# Substitutions in a minibinder against CHCHD7 from Blattoidea

The target is coiled-coil-helix-coiled-coil-helix domain-containing protein 7 (CHCHD7) from Blattoidea, possibly one domain of it. Every structure and every binding outcome below is a computed prediction from modeled complexes, not a laboratory measurement.

Target sequence: MFNGSYGYEEPKSKEERDEFRNKLRQHKNEINNPCIKENDMVFKCLENNNYQHDKCTDYFQNYNSCKTFWGKIRAERRQQGKVPHLPPLEEREKIRAHYVTSKKSANT

Starting minibinder: SLNSGNYTPEQKRRINAYFEMQVNELISDVKSGQLEKEEGRDAFEDLKQRMVAAMGNIPKSERLRALLRELRALLQ

In silico complex, binder last:
Amino acid sequence: MFNGSYGYEEPKSKEERDEFRNKLRQHKNEINNPCIKENDMVFKCLENNNYQHDKCTDYFQNYNSCKTFWGKIRAERRQQGKVPHLPPLEEREKIRAHYVTSKKSANT
Amino acid sequence: SLNSGNYTPEQKRRINAYFEMQVNELISDVKSGQLEKEEGRDAFEDLKQRMVAAMGNIPKSERLRALLRELRALLQ
């Protein structure tokens, strides 16, 4: 007979297993979307300003700039054969800081 | 917040235009292979939650509906 009742994790209900998987998927999406905070700021601005886009232009520009930056990084890594194409979370701050410094030096 | 029921036609168009842009970009990312299908599905679930929160009872534009159909087919 199994001794699974002493340390074996009893499977939760089907609904609880599905909910756990959905939470893991949502966490994966937060990792895989480097601009989720910038997107949250756009939505917050829209909600606070009766969805008047022209009141939130700076937030849209910030979000679009974020997406453009990480799109460039993904494209460069794809060309270099690096995986994952979106860098691991830990590397993102270094990559962002280096890219800003390099861009400032090469461009006015 | 509670929907006061008085979104102007301009506000409805602006919300729809924003989500049209978001869905179109996600389609592009999946078509190019920049996102794997599972990553695209995760992003789509997040986008659906944001659409519910932002749009409430605002009807989706025809363009938004067409883009959503395309995205769903792509993520099959």
């Amino acid at each position: 007979m199994f001794n699974g009742s002493y340390g074996y994790e009893e499977p939760k209900s089907k609904e609880e297993r599905d909910e756990f998987r959905n939470k893991l998927r949502q966490h994966k999406n937060e990792i895989n979307n480097p601009c989720i905070k910038e997107n949250d700021m756009v939505f917050k601005c829209l909600e606070n300003n009766n969805y008047q886009h022209d009141k939130c232009t700076d937030y849209f520009q910030n979000y679009n700039s974020c997406k453009t930056f990480w799109g460039k990084i993904r494209a460069e890594r794809r060309q270099q054969g690096k995986v994952p194409h979106l860098p691991p979370l830990e590397e993102r701050e270094k990559i962002r800081a280096h890219y800003v410094t390099s861009k400032k030096s090469a461009n006015t | 917040s509670l929907n006061s029921g008085n979104y102007t036609p301009e506000q409805k168009r602006r919300i729809n235009a924003y989500f049209e842009m978001q869905v179109n970009e996600l389609i592009s990312d999946v078509k190019s292979g920049q996102l794997e299908k599972e990553e695209g599905r995760d992003a789509f679930e997040d986008l659906k939650q944001r659409m519910v929160a932002a749009m409430g009872n605002i009807p989706k534009s025809e363009r938004l509906r067409a883009l959503l159909r395309e995205l769903r087919a792509l993520l099959q």

## Helix 2 of the binder at R50, facing D40 and F43

The first variant was R14Q/Q34S/R50F, made on the starting design. In helix 1, the binder's R14 lay against the target's Q52 and H53. Q34, in the loop between the helices, only grazed G71 and R74. R50, in helix 2, formed a salt bridge with the target's D40 and rested on F43. The combination is predicted to impair binding, so the starting design remained the running best. The model did not settle on a trustworthy placement, so there are no new contacts to read. A likely contributor is the loss of positive charge opposite D40, but three changes came together and none can be blamed alone.

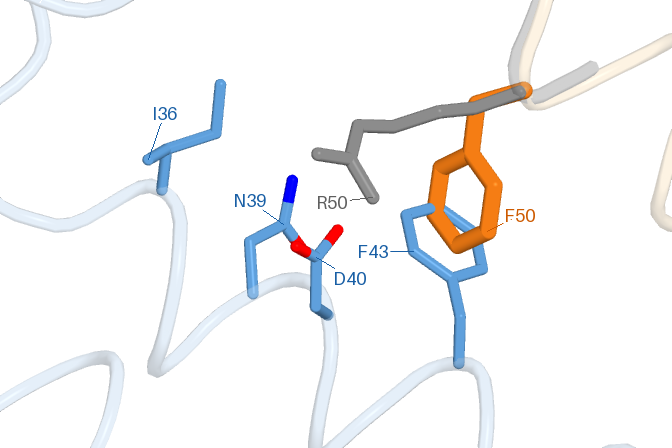
R50F laid onto the earlier design's pose, with the old side chain in gray, the new one in orange and the target's I36, N39, D40 and F43 in blue. Here and below, any dashes link polar atoms that lie close in one sampled model; the description keeps to bonds found in a majority of the models.

The next variant changed position 50 alone: R50A, again on the starting design. The arginine's partners were the same, D40 through charge and F43 through packing. The predicted effect is negative, and the substitution was dropped. Once more the binder had no reliable placement. Since nothing else changed, the loss belongs to this substitution. Alanine is small and uncharged, so it can't pair with D40, which probably explains the result.

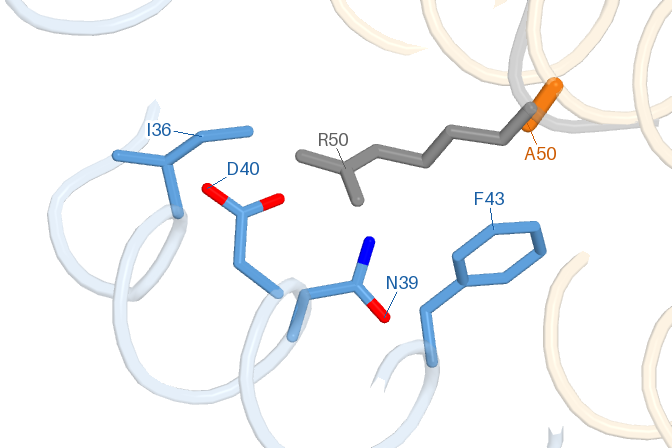
R50A, with the target's I36, N39, D40 and F43.

## Helix 1 at position 18, and the loop between the helices

Y18F/Q34Y came next. The binder's Y18 sat in helix 1, hydrogen-bonded to the target's N39 and packed against V42, F43 and F60. Q34 still had only its light touch on G71 and R74. Together the two substitutions are predicted to improve binding by a large margin, and this variant became the running best. F18 gave up the N39 hydrogen bond but reached L46, Y51 and H53 while keeping V42, F43 and F60. Y34 lay against K67, G71 and R74, and its backbone hydrogen-bonded to R74. Elsewhere, the binder's D42 now touched K28. A nonpolar side chain plausibly suits the largely hydrophobic surroundings of position 18, though the pair doesn't show which substitution mattered more.

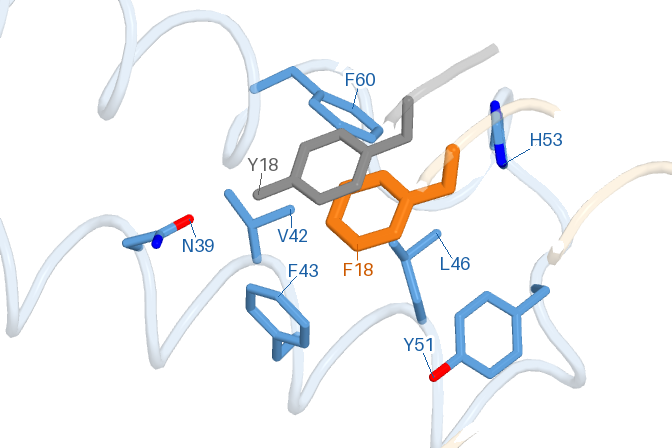
Y18F, with the target's N39, V42, F43, L46, Y51, H53 and F60.

On that new background, A17P/E36S/E39K altered helix 1, the loop and the start of helix 2. A17 was just within reach of the target's H53, E36 was similarly close to H85, and E39 held a salt bridge with R74. The variant is expected to reduce affinity severely, and it was not kept. No dependable pose emerged, so the new contacts are unknown. Proline tends to disrupt a helix, and K39 would put a positive charge near the positive R74. Either could be responsible, and the variant doesn't separate them.

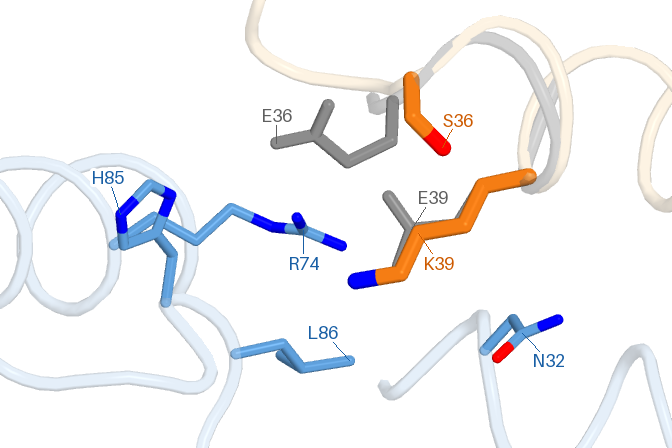
E39K and E36S laid onto the earlier design's pose, with the target's N32, R74, H85 and L86.

## Helix 2 and the H85 contact

E45L/R50K put two substitutions in helix 2. E45 came only marginally close to the target's R25, while R50 kept its salt bridge with D40 and its packing on F43. This variant is predicted to bind worse than the running best, which stayed in place. Yet L45 rested on R25, K50 preserved both of the arginine's contacts, and E39 gained packing against N32. The contacts therefore don't explain the loss. Removing a negative charge near R25 may have cost something, but that is only a guess.

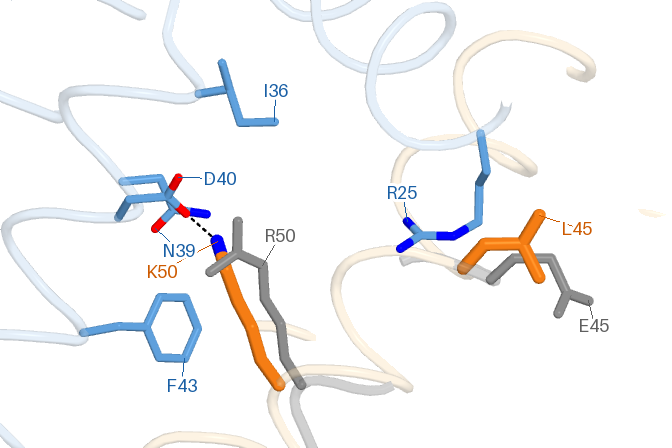
R50K and E45L, with the target's R25, I36, N39, D40 and F43.

R50S then tested a small polar side chain at position 50, by itself. The residue being replaced still bridged to D40 and covered F43. The predicted effect is strongly negative, so R50 stayed. The model again gave no placement worth interpreting. Serine can form hydrogen bonds but carries no charge, which fits the idea that D40 needs a positive partner.

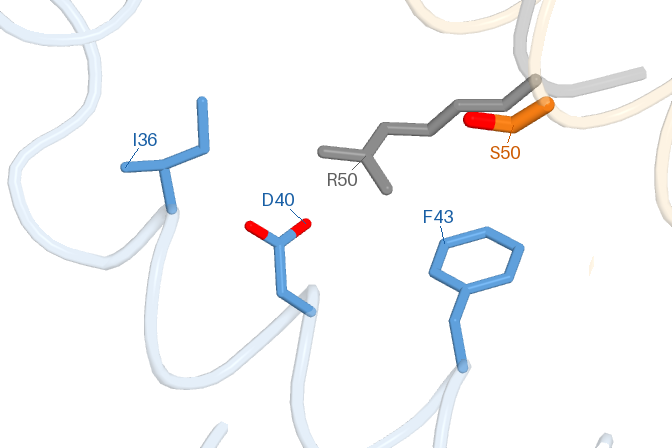
R50S, with the target's I36, D40 and F43.

E36D was a subtle change in the loop: the same negative charge on a side chain one carbon shorter. E36 had made only slight contact with the target's H85. Even so, the substitution is predicted to impair binding, and it was not carried forward. D36 had no lasting contact with the target, although E39 picked up packing on N32. The shorter side chain probably fell short of H85.

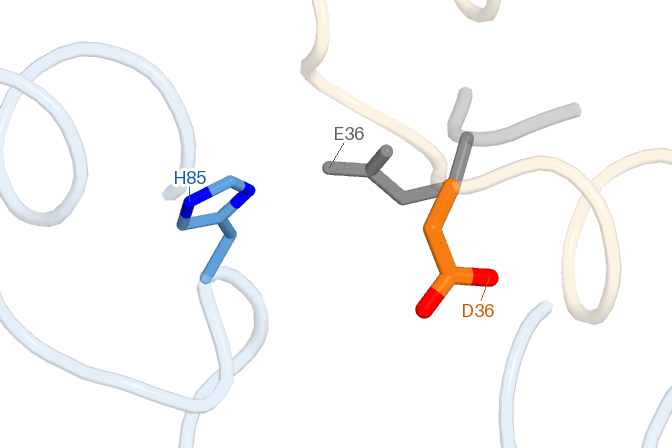
E36D, with the target's H85.

## The helix 1 face over F43, Y51 and F60

I15V/F18P/F19Y changed three neighboring contact residues in helix 1. I15 packed against the target's Y51, F18 covered V42, F43, L46, Y51, H53 and F60, and F19 lay on F43. Affinity is expected to drop sharply, and the running best was unchanged. V15 lost its hold on Y51, and P18 kept only faint contact with F43 and Y51. Y19 still met F43. New packing from Q22 on F43 and E39 on N32 did not compensate. Proline's poor fit within a helix is the likeliest problem, but the three substitutions were not tested separately.

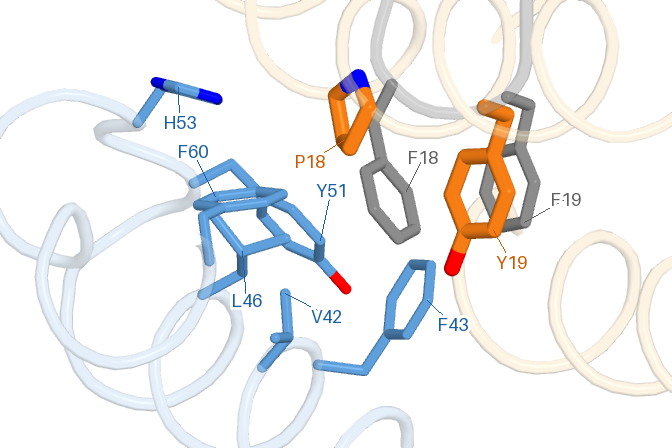
F18P and F19Y, with the target's V42, F43, L46, Y51, H53 and F60.

F19D isolated position 19. Its phenylalanine packed on the target's F43, one aromatic ring against another. Replacing it is predicted to weaken binding greatly, so F19 was retained. D19 made no stable contact, though Q22 moved onto F43. A charged side chain is a poor match for a nonpolar aromatic surface, which probably accounts for the drop.

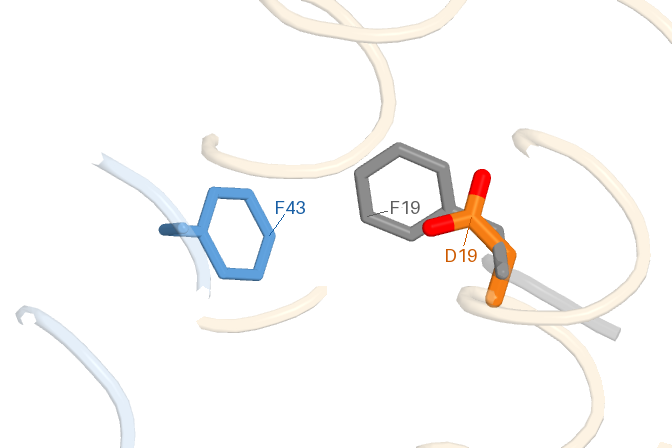
F19D, with the target's F43.

R14F/M21I altered two more positions in helix 1. R14 now lay against the target's Y51 and Q52, and M21 packed on F60. The predicted effect is heavily negative, and neither substitution was adopted. F14 kept Y51 but lost Q52, while I21 lost F60 altogether. E39 again gained N32. Isoleucine's shorter reach may explain the missing F60 contact, but how much each change cost can't be determined.

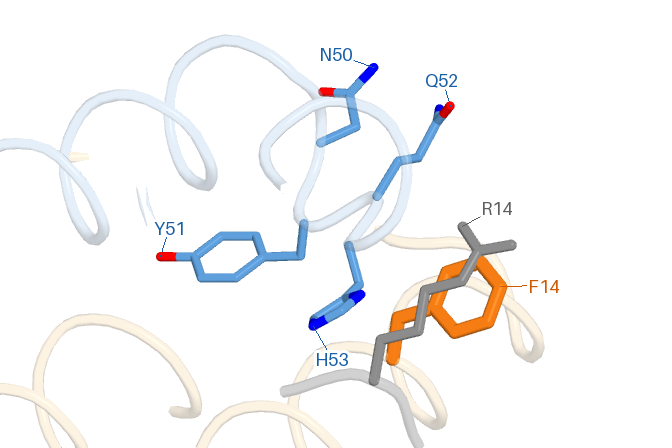
R14F, with the target's N50, Y51, Q52 and H53.

The next helix 1 variant was Q11E/F18V/Q22R. Q11 packed on the target's N50. F18 had its broad set of contacts, from V42 to F60, and Q22 was only loosely near N39 and F43. This combination is predicted to improve binding, and it became the running best. E11 had just a weak touch on N50, and V18 kept only L46 and Y51. R22, however, hydrogen-bonded to N39 and packed on F43 and Y63, while R14's side chain hydrogen-bonded to the backbone of N50. The longer, charged R22 may have offset the contacts lost at position 18, but credit belongs to the set.

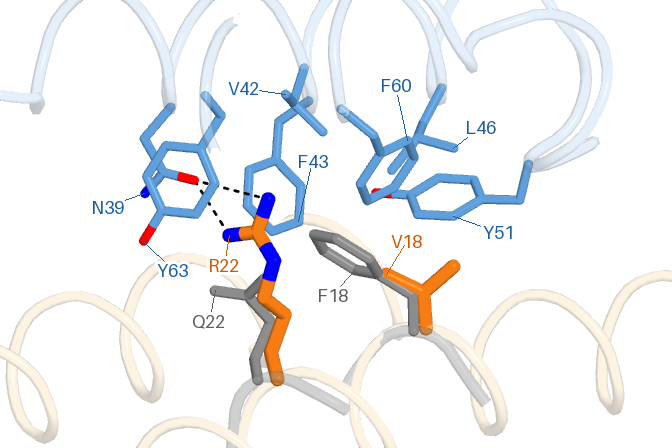
F18V and Q22R, with the target's N39, V42, F43, L46, Y51, F60 and Y63.

## Position 42, the loop and the K67 side

D42K reversed a charge in helix 2. D42 formed a salt bridge with the target's K28, hydrogen-bonded to N32 and packed on both. Binding is predicted to suffer badly, and the substitution was discarded. The modeled binder shifted to a different pose, in which K42 had no lasting contact with the target. Repulsion between the new lysine and K28 is a reasonable explanation.

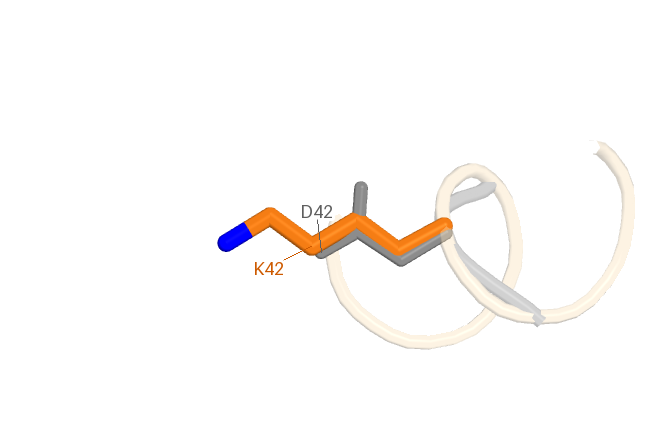
D42K, with the old binder laid onto the new pose and no target residue close enough to be drawn.

Y34A removed the large side chain from the loop. Y34 packed on the target's K67, G71 and R74. Its side chain hydrogen-bonded to the backbone of K67, and its own backbone hydrogen-bonded to R74. Predicted binding was essentially unchanged, and the running best kept Y34. A34 retained only a slight contact with R74. The tyrosine's many contacts therefore seem to add little in this background.

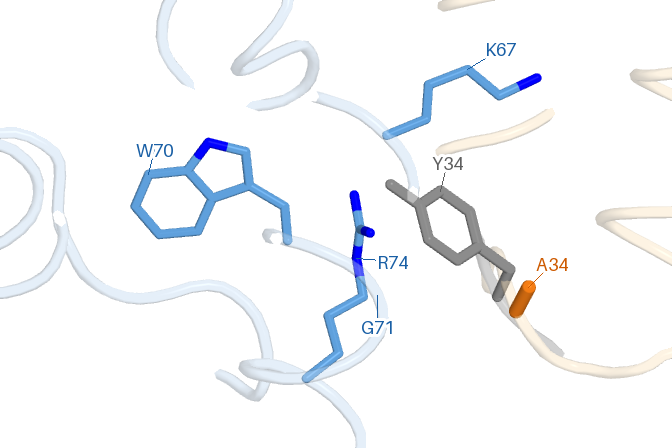
Y34A, with the target's K67, W70, G71 and R74.

R22Q/E36D combined a helix 1 change with a loop change. R22 hydrogen-bonded to the target's N39 and packed on F43 and Y63, and E36 now hydrogen-bonded to H85. The pair is expected to reduce affinity, so both original residues stayed. Q22 held on to F43 alone, and D36 touched nothing consistently. E36D had also been unfavorable by itself in the earlier background, so the loss can't be pinned on R22Q.

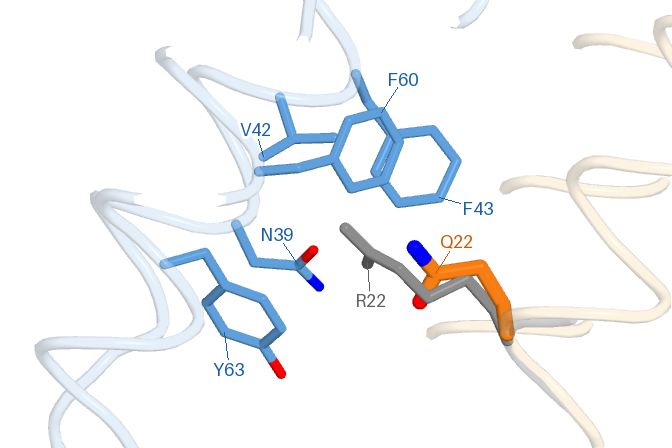
R22Q, with the target's N39, V42, F43, F60 and Y63.

D29E lengthened an acidic side chain near the end of helix 1, where D29 formed a salt bridge with the target's K67. The predicted effect is neutral, and D29 remained. E29 kept the salt bridge. L2 also gained packing on N50, and the backbone of Y34 gained a hydrogen bond to R78. Both residues carry the negative charge K67 can pair with, which likely explains the tie.

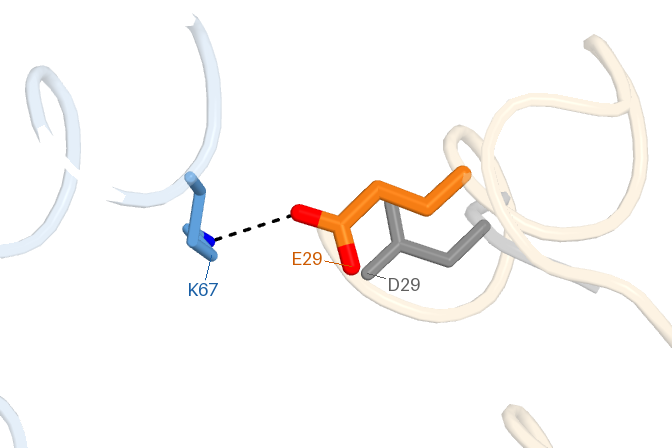
D29E, with the target's K67.

## F19, R14 and position 42 again

F19Y/R50N altered one residue in each helix. F19 packed on the target's F43, and R50 combined its D40 salt bridge with packing on F43. The variant is predicted to bind far less well, and it was rejected. Y19 had only marginal contact with F43 and Y51. N50 stayed on F43 but lost the salt bridge. The binder's D46 gained a salt bridge with R25, D29 packed on K67, and Q49 hydrogen-bonded to the target's N22. Against that, R14 lost Y51, R22 lost Y63 and E25 lost its salt bridge with K67. Losing the charge opposite D40 probably contributed, but F19Y can't be excluded.

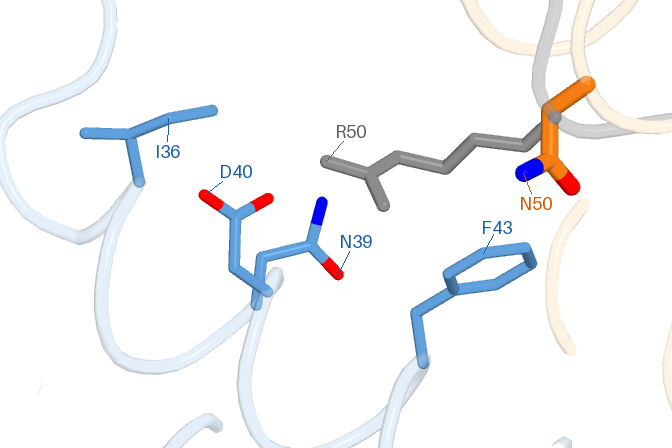
R50N, with the target's I36, N39, D40 and F43.

R14G stripped away a whole side chain. R14 hydrogen-bonded to the backbone of the target's N50 and packed on Y51 and Q52. Predicted binding barely moved, and R14 stayed in the running best. G14 was left with a slight contact to Y51, while F19 gained packing there. R14's contacts are apparently dispensable, perhaps because F19 partly made up for them.

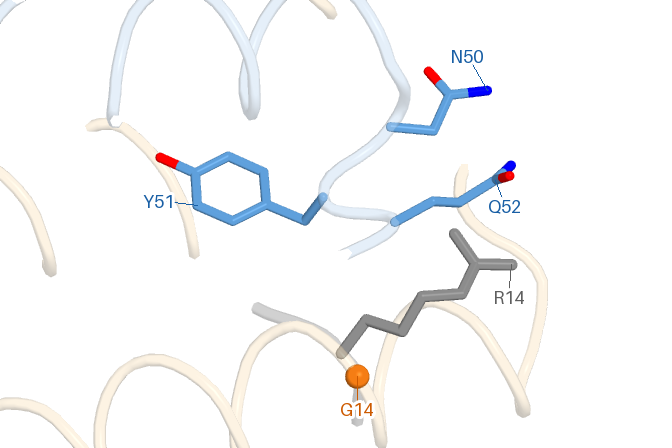
R14G, with the target's N50, Y51 and Q52.

D42I returned to helix 2, this time with a nonpolar side chain. D42 still had its salt bridge with K28, its hydrogen bond to N32 and its packing on both. Despite the loss of those polar contacts, the substitution is predicted to improve binding, and it entered the running best. I42 packed on K28 and N32, the backbone of E39 hydrogen-bonded to N32, and Q49 packed on R25. Isoleucine can probably rest against the carbon chain of K28 without adding a competing positive charge.

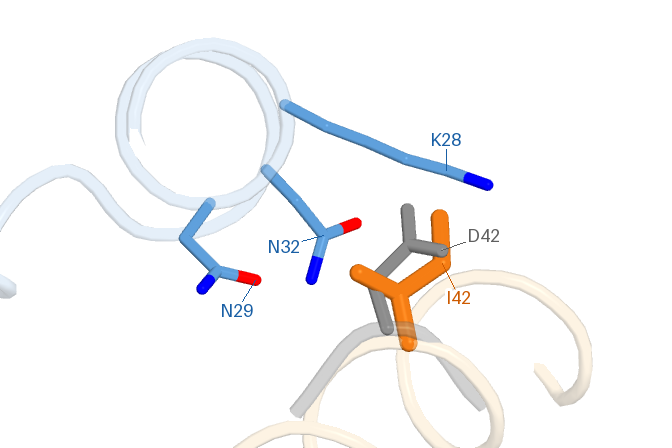
D42I, with the target's K28, N29 and N32.

## The overall best design

The D42I variant finished as the overall best. It carries Q11E, Y18V, Q22R, Q34Y and D42I relative to the start, and is predicted to bind far better than the starting design.

Final minibinder: SLNSGNYTPEEKRRINAVFEMRVNELISDVKSGYLEKEEGRIAFEDLKQRMVAAMGNIPKSERLRALLRELRALLQ

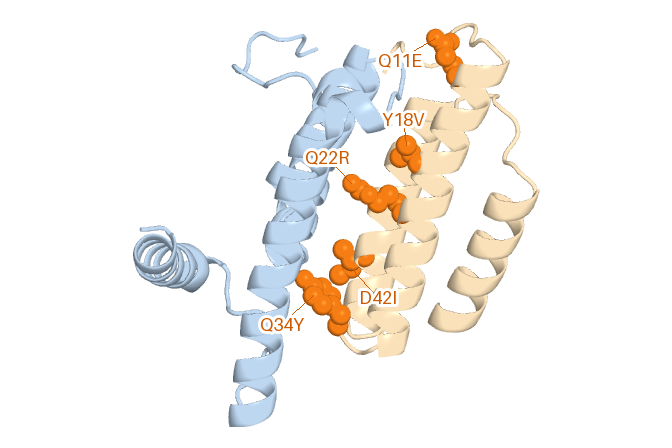
The whole final complex, with the target in pale blue, the binder in pale orange and the side chains that differ from the start as orange spheres.

## What this target wants from a binder

The predictions favor a nonpolar face on helix 1. F19 should stay aromatic and uncharged over the target's F43: aspartate there was strongly unfavorable, while tyrosine appeared only in losing combinations. Position 18 accepted phenylalanine and then valine within improving sets, so a nonpolar side chain looks suitable. I15 and M21 support this face through Y51 and F60, but neither was tested alone. Arginine at 22 is promising for reaching N39, F43 and Y63, with the same caution.

On helix 2, position 50 calls for arginine, opposite D40 and F43. Alanine and serine each failed alone, and lysine failed alongside E45L despite keeping the contacts. Position 42 favors isoleucine over aspartate, and lysine should be avoided near K28. In the loop, glutamate at 36 is preferred to the shorter aspartate for reaching H85.

Other positions look more forgiving. Y34A, R14G and D29E were each nearly neutral, so the number of contacts is a poor guide to a residue's importance here. Keeping an acid at 29 still makes sense for K67. Finally, proline within helix 1 is best avoided: both variants containing it fared very badly, although each also carried other changes.